Q: The target is an AraC family ligand binding domain-containing protein from Bacteroidaceae.

Target sequence: MTRLPRHRVSDISETGIRLRLFSPDNIRETPVNYVHQDDYYIFGFIESGTCNIRIDFKDYELAVNKTALILPGQVHCFTHSDQLSAYLLMIDSVFVEETSQRAFEQYTLTSQLICLSPQQQFSIAAITSSP

Starting binder: MSREREEEIARGFSRMFSKIAEKFRSGKLSAEVALFAIQFLGTFFSAILSHSSSSSSESLSVFSLYYFLRKELEEEVERERRRR

A: All structures and changes in binding here are predictions, not measurements.

Q: The first trial makes F13S, M16F and F36M. Binder Phe13 meets target Phe104, Met16 meets target Phe95 and Val96, and Phe36 lies against target Leu19, Tyr87, Ile127 and Thr128. Could these edits cost some grip?

A: Yes, the predicted grip loosens. Met36 keeps the same partners and Phe16 adds target Ile91 and Phe104, but Ser13 loses Phe104. Any of the three could be responsible.

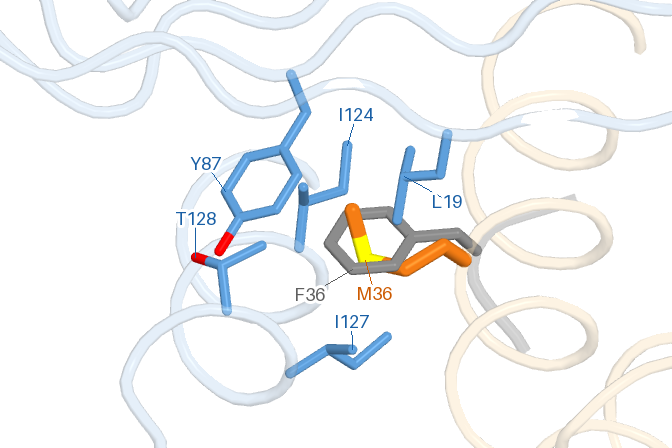
F36M beside target Leu19, Tyr87 and Ile127, with the old side chain gray, the new one orange and target residues blue. Each close-up shows one of several predicted models, with close polar atoms joined by dashes; the description keeps to bonds found in a majority of the models.

Q: Binder Lys23 rests against target Thr15 and Phe95. Is the K23H variant going to bind worse?

A: No, about equally in the prediction. His23 keeps only Phe95, suggesting that lysine is not essential here.

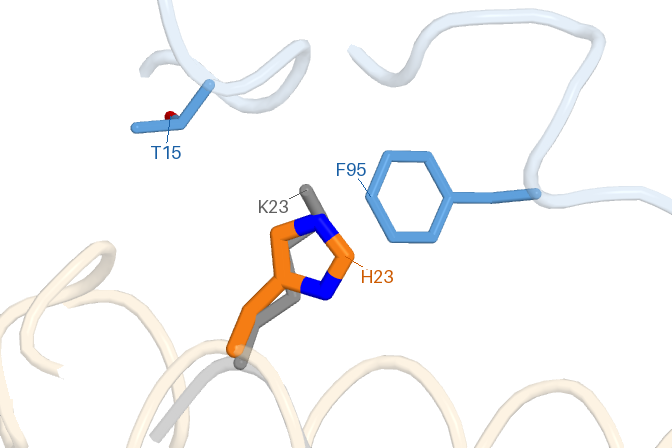
K23H beside target Thr15 and Phe95.

Q: Binder Arg15 forms a salt bridge with target Glu97, while Met16 meets target Phe95 and Val96. How do R15T and M16Y alter the interaction?

A: The modelled interaction is diminished. Thr15 loses the bridge, and Tyr16 adds target Ile91 and Phe104. A large ring at 16 may fit poorly despite reaching further.

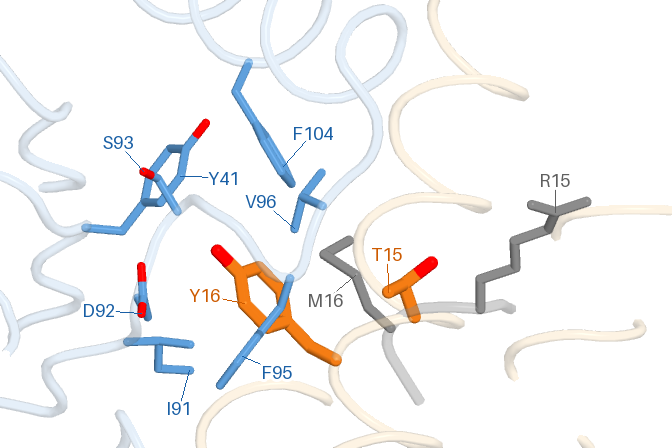
R15T and M16Y near target Ile91, Phe95, Val96 and Phe104.

Q: Binder Phe13 touches target Phe104, Arg15 pairs with target Glu97, and Lys19 hydrogen-bonds to target Val94's backbone. Are F13L, R15L and K19R likely to hurt?

A: No, predicted binding stays about the same. Arg19 keeps the hydrogen bond, and Leu15 loses the bridge. Leu13 leaves Phe104, but binder Phe45 takes up that contact, perhaps compensating.

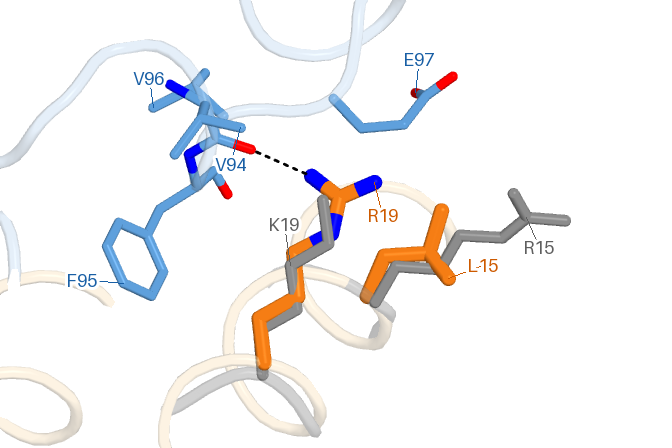
R15L and K19R near target Val94, Phe95 and Glu97.

Q: Binder Phe36 fills its patch around target Leu19, Ile48 grazes target Tyr107, and Arg81 hydrogen-bonds to the target backbone at Ile127 and Ser129. True or false: F36L, I48T and R81E strengthen binding.

A: False; computed binding gets weaker. Thr48 meets Tyr107, but Leu36 loses target Tyr87 and Thr128. Glu81 makes no lasting contact, as a carboxylate cannot replace arginine's hydrogen-bond donors.

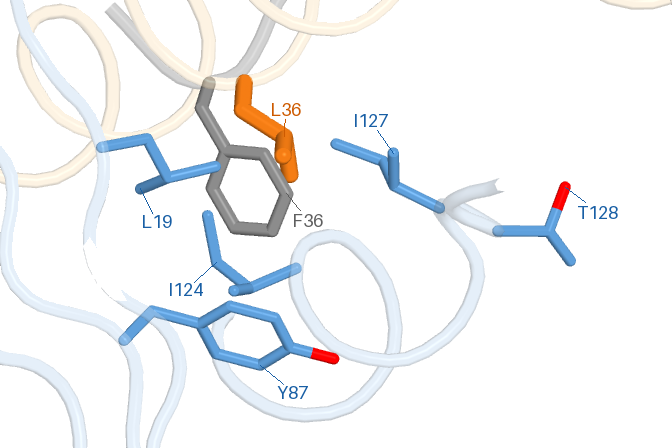
F36L near target Leu19, Tyr87, Ile127 and Thr128.

Q: Binder Thr43, in the second helix, touches target Gln120. Could T43I cost some grip?

A: No, the predicted grip tightens, and this becomes the working design. Ile43 keeps Gln120 and adds target Ile114, Leu116 and Ile124. That greasy patch probably suits a larger hydrocarbon side chain better than threonine's hydroxyl.

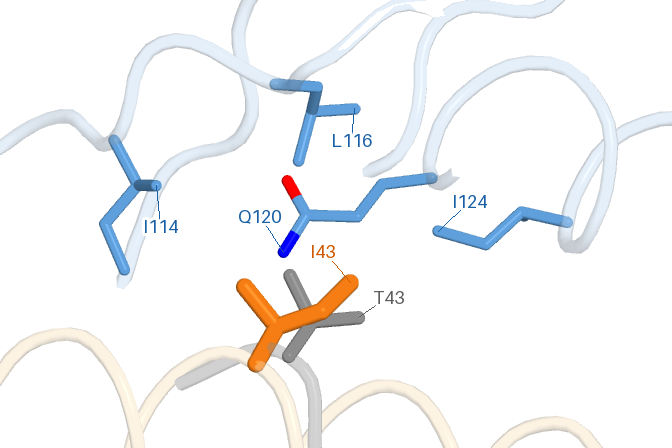
T43I among target Ile114, Leu116, Gln120 and Ile124.

Q: Binder Glu32 brushes target Ile127, Gln39 hydrogen-bonds to target Ser123's backbone, and Arg81 to the backbone around target Ile127. Is a variant with E32V, Q39M and R81V going to bind worse?

A: Yes, worse by prediction. Val32 stays marginal, Met39 adds target Ile124, and Val81 disengages. The hydrogen bonds lost at 39 and 81 may outweigh the added nonpolar contact.

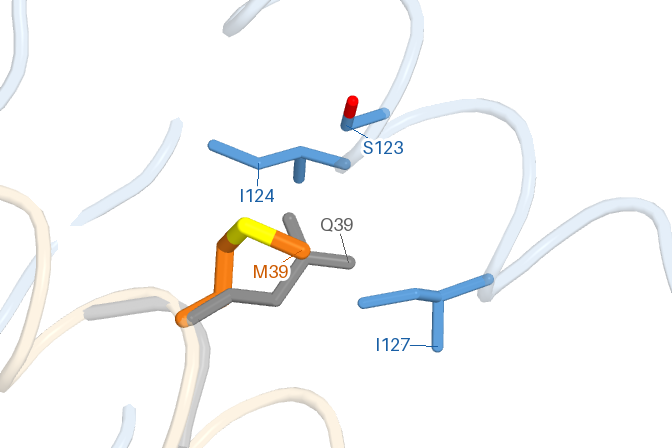
Q39M beside target Ser123, Ile124 and Ile127.

Q: Binder Glu32 skims target Ile127 and Thr128, and Ile48 now lies against target Ala103, Phe104 and Tyr107. How do E32F and I48Y alter the interaction?

A: They leave the modelled interaction essentially unaltered. Phe32 engages target Leu19, Tyr87 and Ile127, while Tyr48 trades two aromatic neighbours for a hydrogen bond to target Gln106. Gains and losses may cancel.

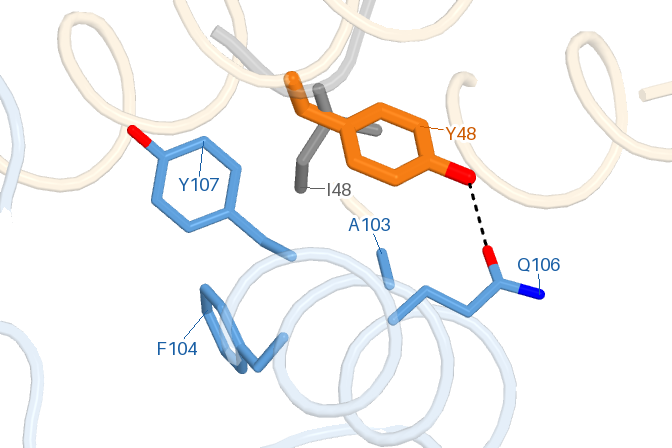
I48Y near target Ala103, Phe104, Gln106 and Tyr107.

Q: Is R15Q, at the binder arginine paired with target Glu97, likely to hurt?

A: No, the predicted interaction holds about level. Gln15 scarcely reaches Glu97, so the bridge seems to contribute little.

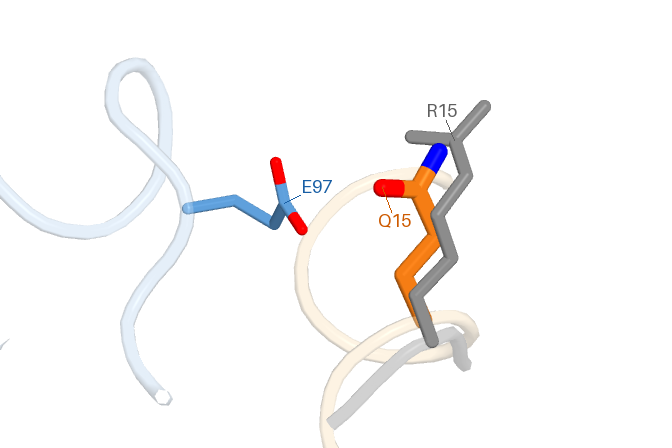
R15Q beside target Glu97.

Q: Binder Lys28, in a loop, grazes target Thr15, and Phe36 meets target Leu19, Tyr87, Ile124, Ile127 and Thr128. True or false: K28F and F36G strengthen binding.

A: False; binding is expected to weaken. Phe28 remains peripheral, while Gly36 gives up nearly all the ring's contacts, probably leaving a hydrophobic hollow unfilled.

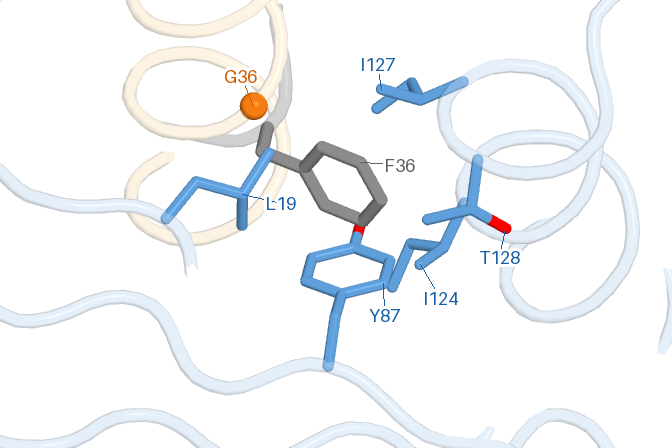
F36G near target Leu19, Tyr87, Ile124, Ile127 and Thr128.

Q: Binder Leu29 touches target Thr15 and Ile17, and Glu32 skims target Ile127. Could L29M and E32R cost some grip?

A: No, the computed grip stays much as before. Met29 keeps both partners. Arg32 hydrogen-bonds to Ile127's backbone, but binder Gln39 and Arg81 each lose such a bond, possibly offsetting it.

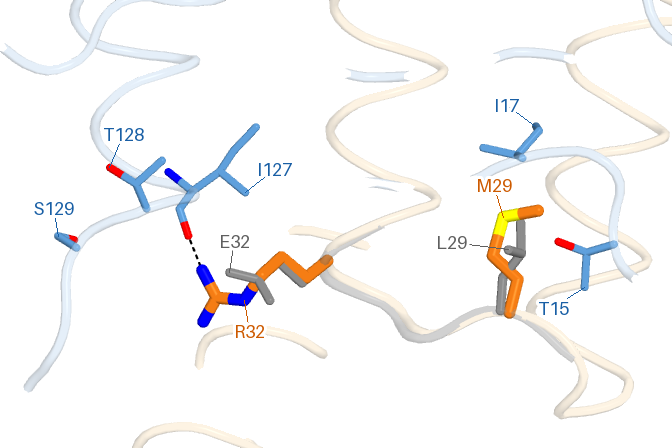
L29M and E32R near target Thr15, Ile17 and Ile127.

Q: Binder Ala37 brushes target Leu89, Leu41 brushes target Phe43 and Phe104, and Ile48 meets target Ala103, Phe104 and Tyr107. Is a variant with A37V, L41Q and I48H going to bind worse?

A: Yes, predictions make it worse. Val37 engages target Ile17, Leu89 and Ile91, but Gln41 hardly reaches the target and His48 loses steady contact. Polar groups may suit these oily surroundings poorly.

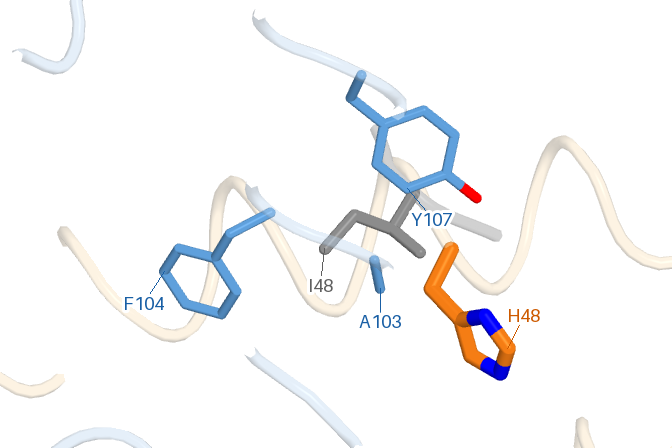
I48H near target Ala103, Phe104 and Tyr107.

Q: Binder Glu8 touches target Thr99, Leu35 touches target Ile127, and Phe40 nestles among target Phe43, Phe45, Leu89 and Ile124. How do E8A, L35K and F40D alter the interaction?

A: The modelled interaction is greatly diminished, with no reliable binding position from which to read contacts. Putting charges against hydrophobic surface, especially at 40, is a plausible cause.

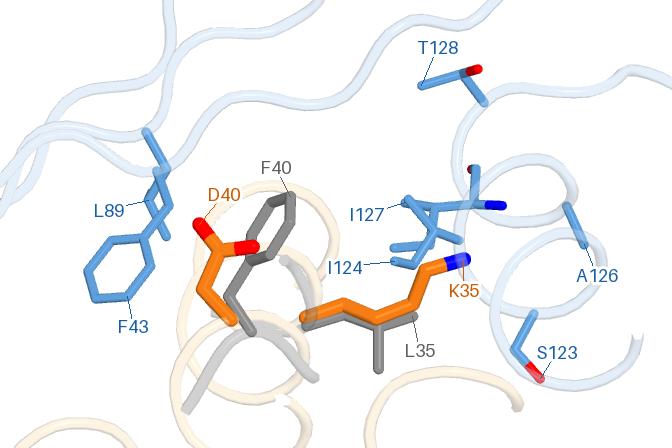
F40D and L35K laid onto the earlier design's pose, near target Phe43, Leu89, Ile124 and Ile127.

Q: Binder Phe40 occupies that same pocket, Leu41 grazes target Phe43, and Arg81 bonds to the target backbone. Are F40L, L41F and R81E likely to hurt?

A: Yes, they are predicted to hurt. Phe41 engages target Phe43 and Ile91, but Leu40 keeps only Phe43 and Leu89, and Glu81 lacks the hydrogen bonds. Leucine may underfill the pocket.

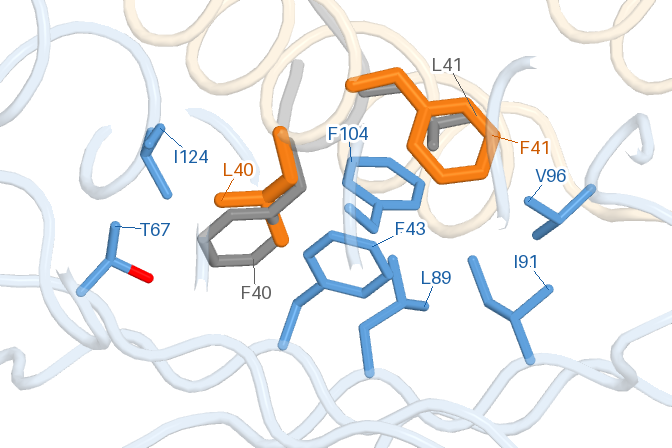
F40L and L41F near target Phe43, Leu89, Ile91 and Ile124.

Q: Binder Met16 touches target Phe95, Val96 and Ser100, and Lys23 touches target Thr15 and Phe95. True or false: M16D and K23L strengthen binding.

A: True, predicted binding improves, and both join the working design. Leu23 lies against Phe95. Asp16 hydrogen-bonds to target Ser100 and Glu97's backbone, which may outweigh the nearby like charge of Glu97. Neither edit can be credited alone.

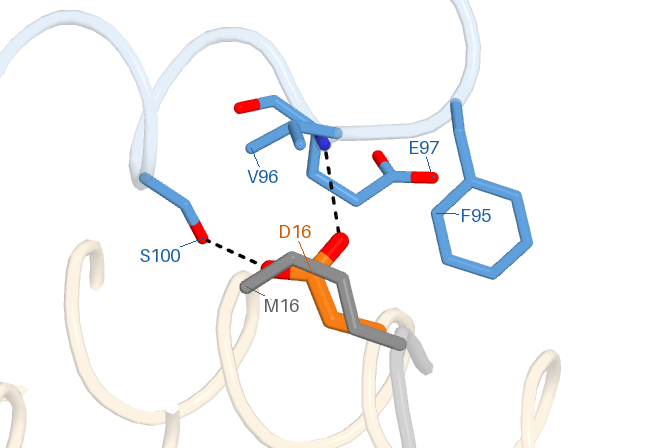
M16D near target Phe95, Val96, Glu97 and Ser100.

Q: Binder Arg15 still pairs with target Glu97. Could R15Q cost some grip in this background?

A: No, the expected grip stays about the same. Gln15 touches Glu97 without a salt bridge, again suggesting the charge is dispensable.

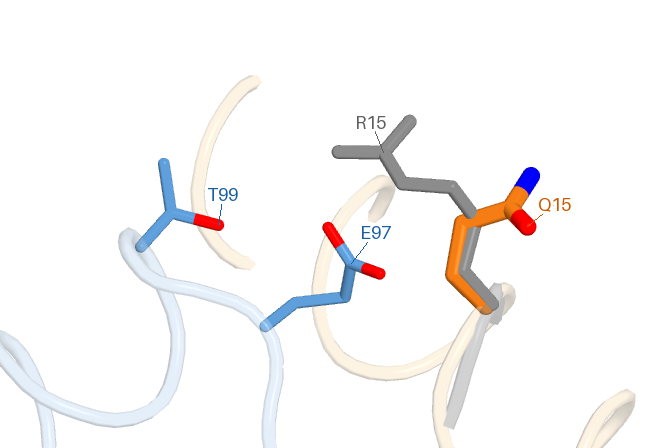
R15Q near target Glu97 and Thr99.

Q: Binder Glu8 touches target Thr99, Asp16 bonds to target Glu97 and Ser100, and Glu32 skims target Ile127. Is a variant with E8H, D16I and E32Q going to bind worse?

A: No, better in the prediction, so all three enter the working design. The binder shifts position. His8 keeps Thr99 and adds a backbone hydrogen bond to Ser100, Ile16 meets target Ile91 and Val96, and Gln32 grazes target Pro131. Swapping a repelled charge for hydrophobic contact may help, though the edits' shares are unclear.

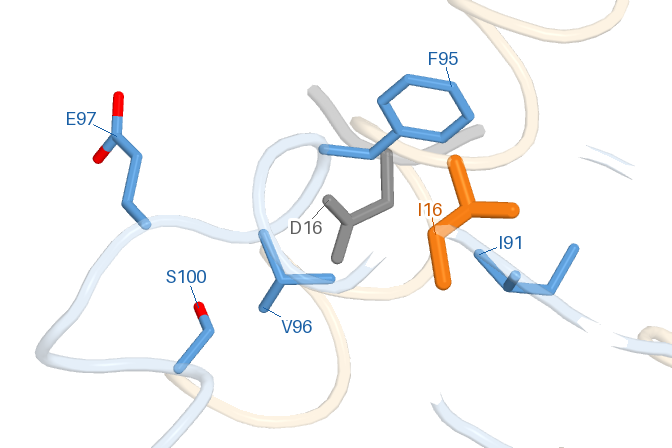
D16I near target Ile91, Val96, Glu97 and Ser100.

Q: Which design is best overall?

A: This last one, predicted to bind far better than the start, with a confidently modelled interface. It carries E8H, M16I, K23L, E32Q and T43I.

Final binder: MSREREEHIARGFSRIFSKIAELFRSGKLSAQVALFAIQFLGIFFSAILSHSSSSSSESLSVFSLYYFLRKELEEEVERERRRR

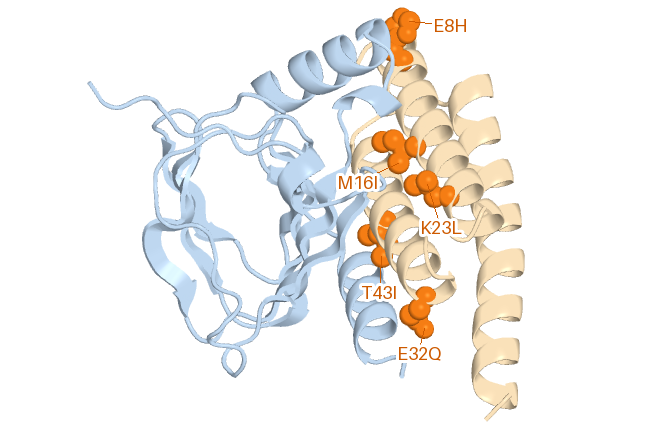
The final complex, with the target pale blue, the binder pale orange and side chains that differ from the start as orange spheres.

Q: What does this target want from a binder?

A: The predictions favor a hydrophobic face on the second helix. Binder Phe36, Phe40 and Phe44 cover target Leu19, Phe43, Phe45, Leu69, Tyr87 and Ile127, flanked by nonpolar Leu41 and Ile48. The clearest single gain is isoleucine at binder position 43, beside target Ile124.

On the binder's first helix, they favor a moderately sized side chain at 16, with isoleucine in the best design, alongside Leu23. Binder positions 15 and 32 appear tolerant, while a hydrogen-bond donor like Arg81 seems worth keeping.

They argue against shrinking binder Phe36 or Phe40, placing charges on the hydrophobic face, and putting large rings at 16, although each warning rests on variants with several edits.